# Reading a nanobody interface, swap by swap

The starting design is a nanobody that sits across a short helical stretch and the neighbouring loops of its target, the UPF0434 protein Rumeso_03761 from Alphaproteobacteria.

Starting nanobody: QLQLVESGGGLVQAGGSLRLSCTASGSAVLMGWFRQGPGKEREFVAVINVDFGIKYYVDSVKGRFTISRDNAKNTLYLQMNSLKSEDTAVYYCAAISGGRLIFDYWGKGTRVTVSS

Target: MTDETATPEPEAADRAPSTPGFDPRMLEALVCPQTHGVLLYDAERQELVSRAAHLAYPIRDGIPIMLASEARALD

In silico complex, binder last:
Amino acid sequence: MTDETATPEPEAADRAPSTPGFDPRMLEALVCPQTHGVLLYDAERQELVSRAAHLAYPIRDGIPIMLASEARALD
Amino acid sequence: QLQLVESGGGLVQAGGSLRLSCTASGSAVLMGWFRQGPGKEREFVAVINVDFGIKYYVDSVKGRFTISRDNAKNTLYLQMNSLKSEDTAVYYCAAISGGRLIFDYWGKGTRVTVSS
């Protein structure tokens, strides 16, 4: 007899696992959310740079934040 | 919010093939497959950009696994060929739906067992 009231939840899917959740090699699948162009990884600043959008998206605690409101404006 | 339901796991002999499916209930930016073998940490397998079809694979599966997506059915696939015993794991479908590039949405997993 099946347990109809059980709601299985992912036990280990929780806090953004910084290393297994984002791998810098995944950058090949990423595009700028504004221009859909290529992104450049700046390891020293911990940013993903969209030259076409004139924005640098921050990487915080290993998690890229691809939101213009959080991005540093470039000239 | 976003629900992910995997299917297609099973028992297969080494050298064989298997195709996993994951149906999503909503929109995602990236979708991918992760796996967790017995006693191991969960590891990345493959990812696809939903809108542009750009794909990336972990080195250990390149040339053997193909990620793809049917946009009309909102379904993600993982075609697994030339399977090895090392591919034995629970495979999880995962998705990023927002601007934070973190996989917030996970399926329950589908088990793949590769016997020699």

Numbering runs sequentially along each chain and follows no antibody scheme. The binder's F44, N49, I54 and Y56 face the target's helical stretch, from R25 to A29. Binder residues G99 to I102, in the CDR3 loop, lie along the target loop from I63 to M66. All structures and binding effects here are computed rather than measured, and could be mistaken.

## Beside the target helix

Does I54->L leave the binder's affinity intact? No, predicted affinity actually increases greatly, and the swap is kept. Both side chains rest against target A29, so the contacts alone do not explain the gain. Leucine branches farther from the backbone than isoleucine, which may let it settle more comfortably there.

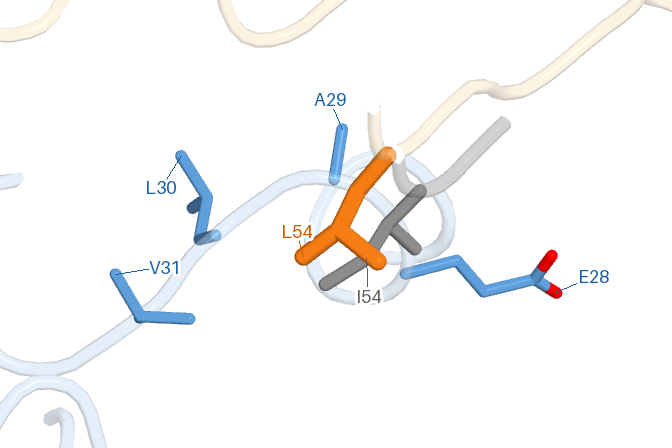
I54->L near target E28 to V31, with the old side chain gray, the new one orange and target residues blue. These views use one predicted model apiece and draw its polar contacts as dashes; the description keeps to bonds found in a majority of the models.

## Along the target backbone

Does the G99->A variant gain or lose affinity? It gains predicted affinity and becomes the best design so far. Alanine keeps glycine's backbone hydrogen bond with target M66 and adds a contact with target L67. Its methyl group probably supplies a little hydrophobic packing that glycine cannot.

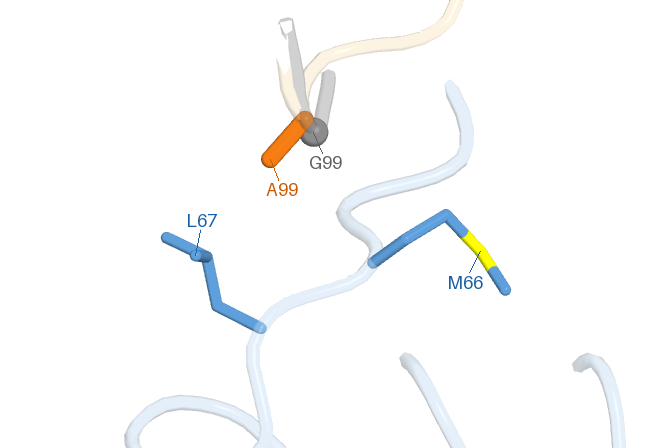
G99->A beside target M66 and L67.

Does binding rise after A99->W? No, predicted binding falls, so alanine stays. Tryptophan retains the contacts with target M66 and L67 and reaches I65, while binder F34 and W106 gain contact with target P20. More contact need not mean a better fit: the large indole may be awkward to accommodate.

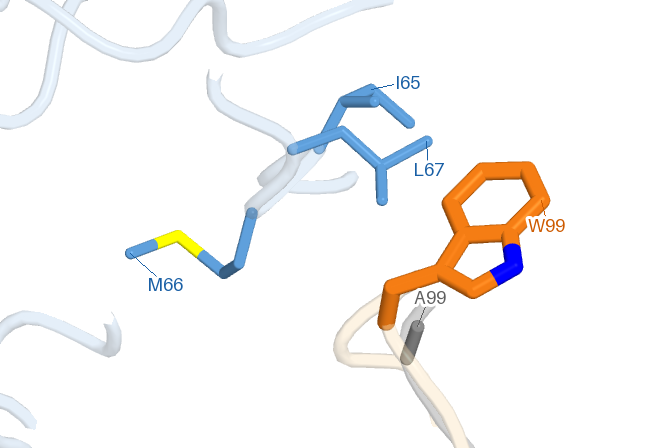
A99->W beside target I65, M66 and L67.

Does N49->V leave affinity intact? No, predicted affinity drops sharply, and N49 stays. Asparagine forms a hydrogen bond to the backbone of target A29, which valine's side chain cannot do. Losing that bond is a plausible cause, though the variant has no reliably modelled placement to confirm it.

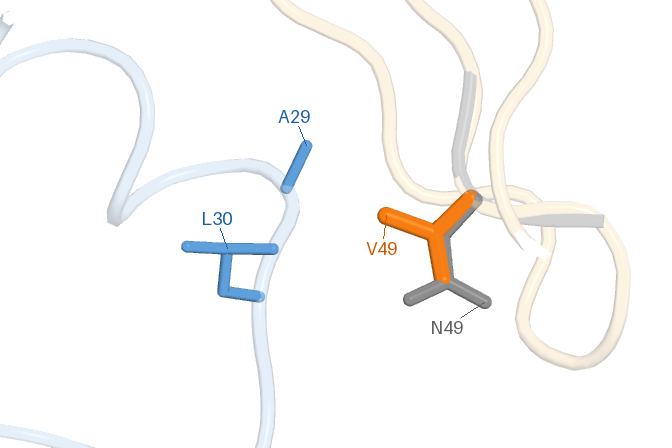
N49->V near target A29 and L30, with the variant laid onto the earlier design's pose.

## The helix face and CDR3 together

Does a variant with Y56->E and A99->W gain or lose affinity? It loses a great deal of predicted affinity and is set aside. In the best design so far, Y56 lies against target R25 and E28 and hydrogen-bonds to R25. Glutamate touches both but lacks that bond, while W99 again reaches target I65. The loss exceeds that from tryptophan alone, suggesting an added cost from glutamate, perhaps repulsion from target E28.

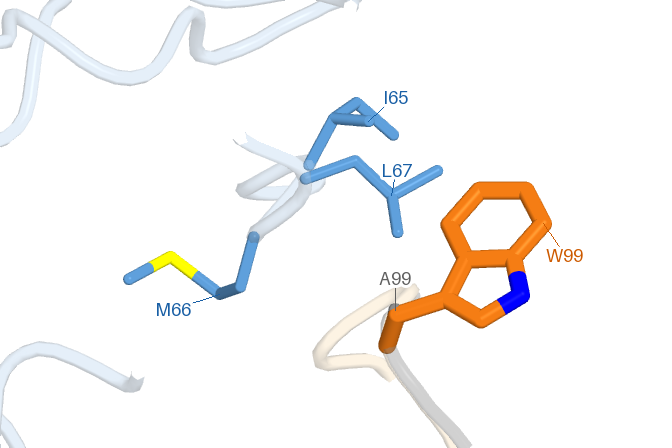
The A99->W swap of this pair, beside target I65, M66 and L67.

Does binding rise after Y56->L with A99->M? No, predicted binding falls steeply, and neither swap is kept. The original residues meet target R25, E28, M66 and L67, but their replacements cannot be placed with confidence. The contacts therefore offer no explanation, and either swap could be responsible.

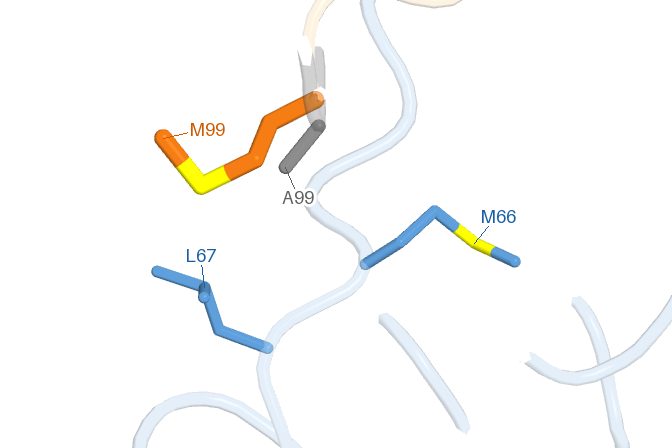
A99->M beside target M66 and L67.

Do Y56->A and I102->V leave affinity intact? No, predicted affinity actually increases, and both are carried forward. A56 gives up tyrosine's contacts with target R25 and E28 and meets M26 instead. V102 keeps target I63 and adds T19. Binder F34 also gains target M26, and binder F44 gains target R25. Removing the bulky ring may let the helix nestle closer, but neither swap can be credited alone.

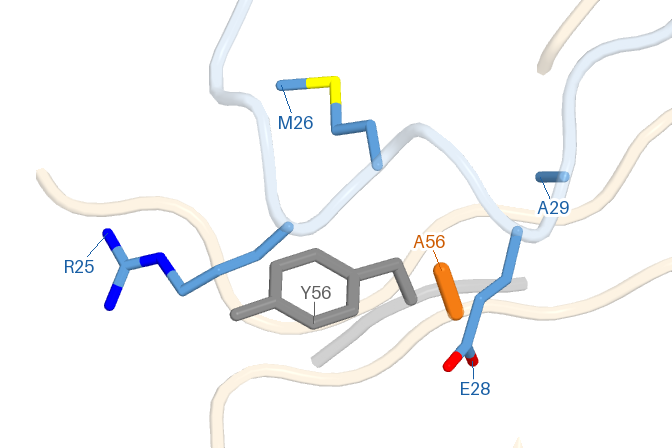
Y56->A beside target R25, M26, E28 and A29.

## CDR3 against the target loop

Does a variant with A99->F and V102->P gain or lose affinity? It is predicted to lose heavily and is dropped. A99 and V102 flank the binder's backbone pairing with the target loop, touching L67 on one side and T19 and I63 on the other. The variant has no dependable pose, so this trial cannot separate the ring's bulk from proline's constraint on the backbone.

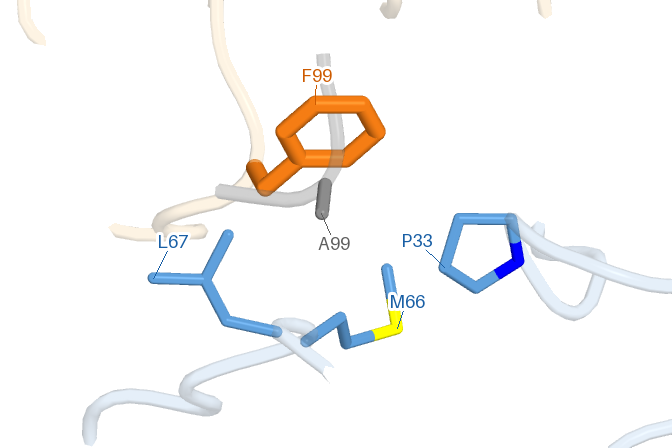
A99->F near target P33, M66 and L67.

Does binding rise after L101->G? No, predicted binding falls sharply, and leucine stays. L101 nestles among target L30, P64 and M66 while its backbone hydrogen-bonds to P64. Glycine keeps the bond but loses all that packing, which suggests that the side chain matters greatly. A new contact between binder L30 and target A29 does not compensate.

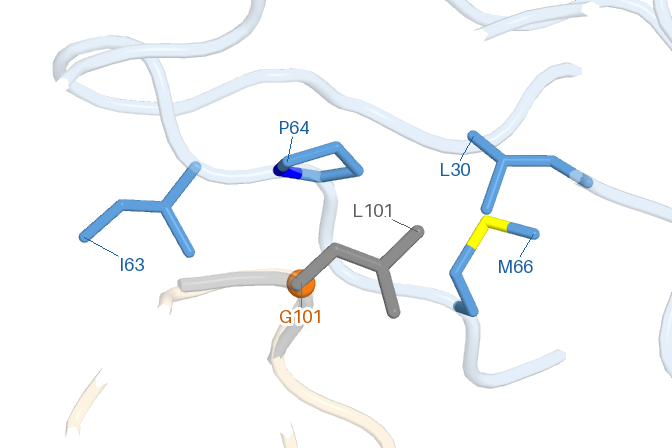
L101->G among target L30, I63, P64 and M66.

Does V102->H leave affinity intact? Yes, predicted affinity is about the same, and the best design so far keeps valine. Histidine holds the contact with target I63 and lets go of T19, so touching T19 appears to matter little.

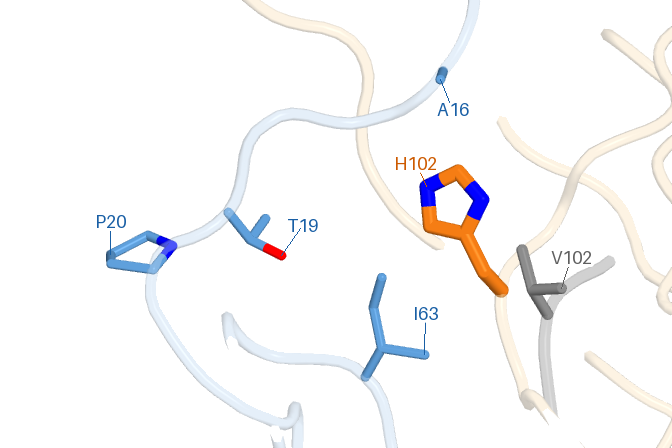
V102->H near target A16, T19, P20 and I63.

Does the L101->K variant gain or lose affinity? It loses much of its predicted affinity and is set aside. No trustworthy placement emerges to replace leucine's fit against target L30, P64 and M66. Lysine is long enough to reach them, but burying its charge among nonpolar side chains is probably costly.

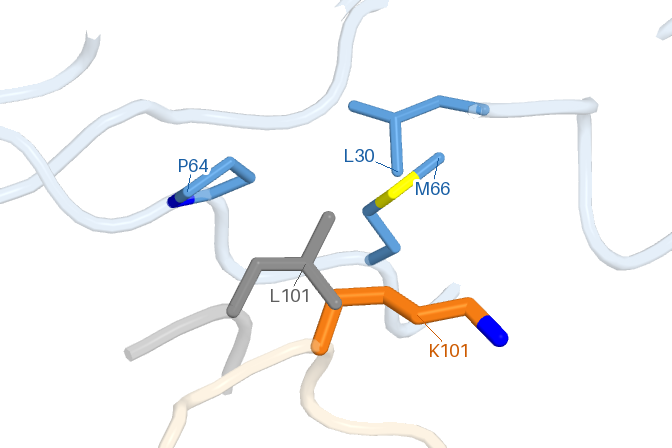
L101->K among target L30, P64 and M66.

## Around the helix and its adjoining loop

Does binding rise after L54->I with V102->E? No, predicted binding falls, and neither swap is kept. Isoleucine still touches target A29, while glutamate keeps target I63 and loses T19. Undoing the favorable swap at binder position 54 could account for the decline, so glutamate's own effect is unknown.

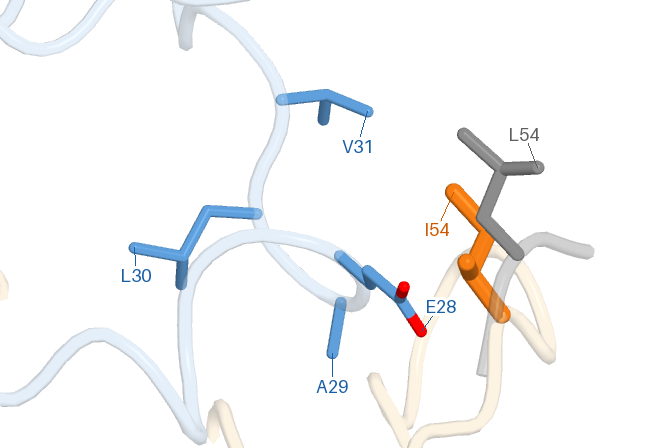
L54->I beside target E28, A29, L30 and V31.

Do D51->R and L54->I leave affinity intact? No, predicted affinity drops, and the pair is dropped too. D51 has no lasting contact with the target, and arginine only grazes its H36. I54 stays against target A29, but binder A56 loses target M26. Isoleucine is again a likely contributor, though arginine's share cannot be separated.

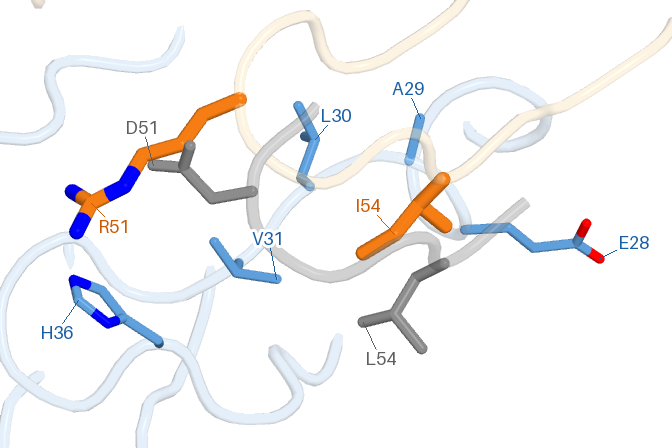
D51->R and L54->I near target E28 to V31 and H36.

Does the binder's L30->Y variant gain or lose affinity? Neither; predicted affinity is essentially unchanged, and leucine remains. Tyrosine preserves the contact with the target's own L30 and adds a hydrogen bond to the backbone of target V31. That bond may only repay the cost of pulling both partners away from water.

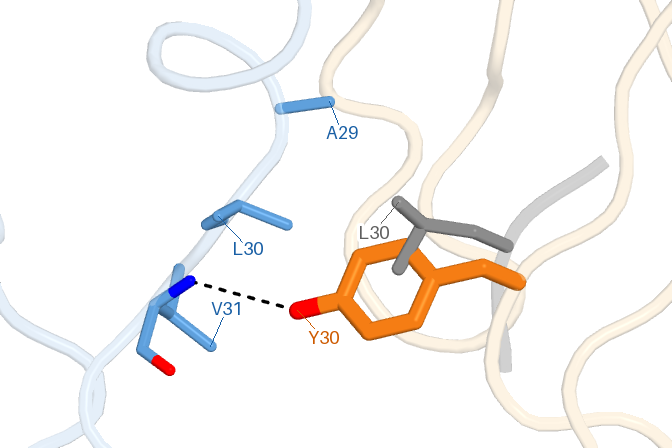
Binder L30->Y beside target A29, L30 and V31.

## At the target's methionines

Does binding rise after V47->I with F103->R? No, predicted binding falls a long way, and both swaps are left behind. V47 and F103 each press against target M26. Isoleucine maintains that contact, whereas arginine finds no stable partner. The binder also shifts, bringing its W106 against target P17. Trading an aromatic ring for a charge is the likelier cause, although neither swap is tested alone.

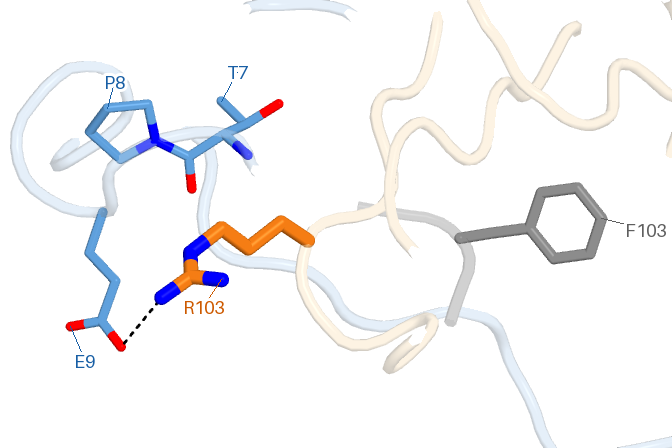
F103->R near target T7, P8 and E9, with the old binder laid onto the new pose.

Does A99->F by itself leave affinity intact? Yes, predicted affinity is roughly intact, and alanine stays. Phenylalanine keeps the backbone bond with target M66 and the contact with L67, and adds I65 without evident benefit. This suggests that the earlier heavy loss with V102->P comes from proline, alone or in combination with the ring.

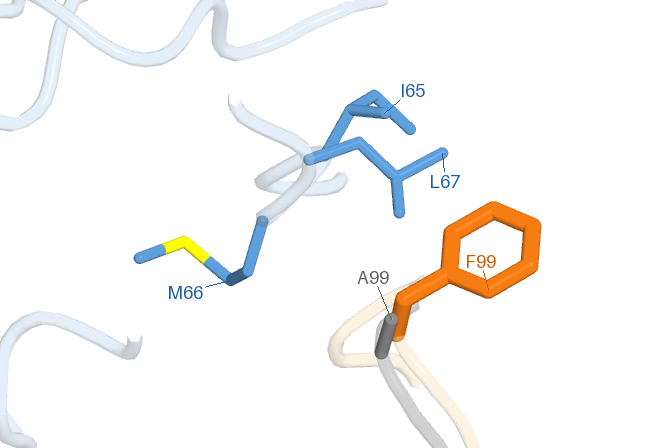
A99->F beside target I65, M66 and L67.

## The whole interface

The best design overall carries I54->L, Y56->A, G99->A and I102->V. It is predicted to bind far better than the start, with a confidently modelled interface.

Its sequence: QLQLVESGGGLVQAGGSLRLSCTASGSAVLMGWFRQGPGKEREFVAVINVDFGLKAYVDSVKGRFTISRDNAKNTLYLQMNSLKSEDTAVYYCAAISGARLVFDYWGKGTRVTVSS

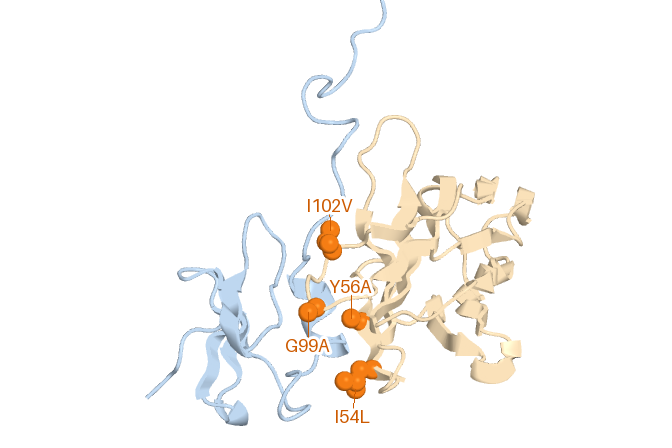
The whole final complex, with the target pale blue, the binder pale orange and side chains that differ from the start as orange spheres.

The predictions favor a mostly hydrophobic binder surface, secured by hydrogen bonds to the target's backbone. The clearest preferences are leucine at binder position 101 to cover target L30, P64 and M66, asparagine at 49 to bond with target A29, and leucine at 54 to lie against that same residue. Around target M26, they favor the nonpolar group of binder F34, F44, V47, A56 and F103, with the benefit of A56 seen only alongside V102.

Elsewhere on the binder there is more freedom. Alanine is enough at 99, where phenylalanine is tolerated, while histidine at 102 and tyrosine at 30 change little. The predictions argue against glycine or lysine at 101, valine at 49, isoleucine at 54, and glycine or tryptophan at 99. On the less direct evidence of paired swaps, they also discourage glutamate at 56, proline at 102 and arginine at 103.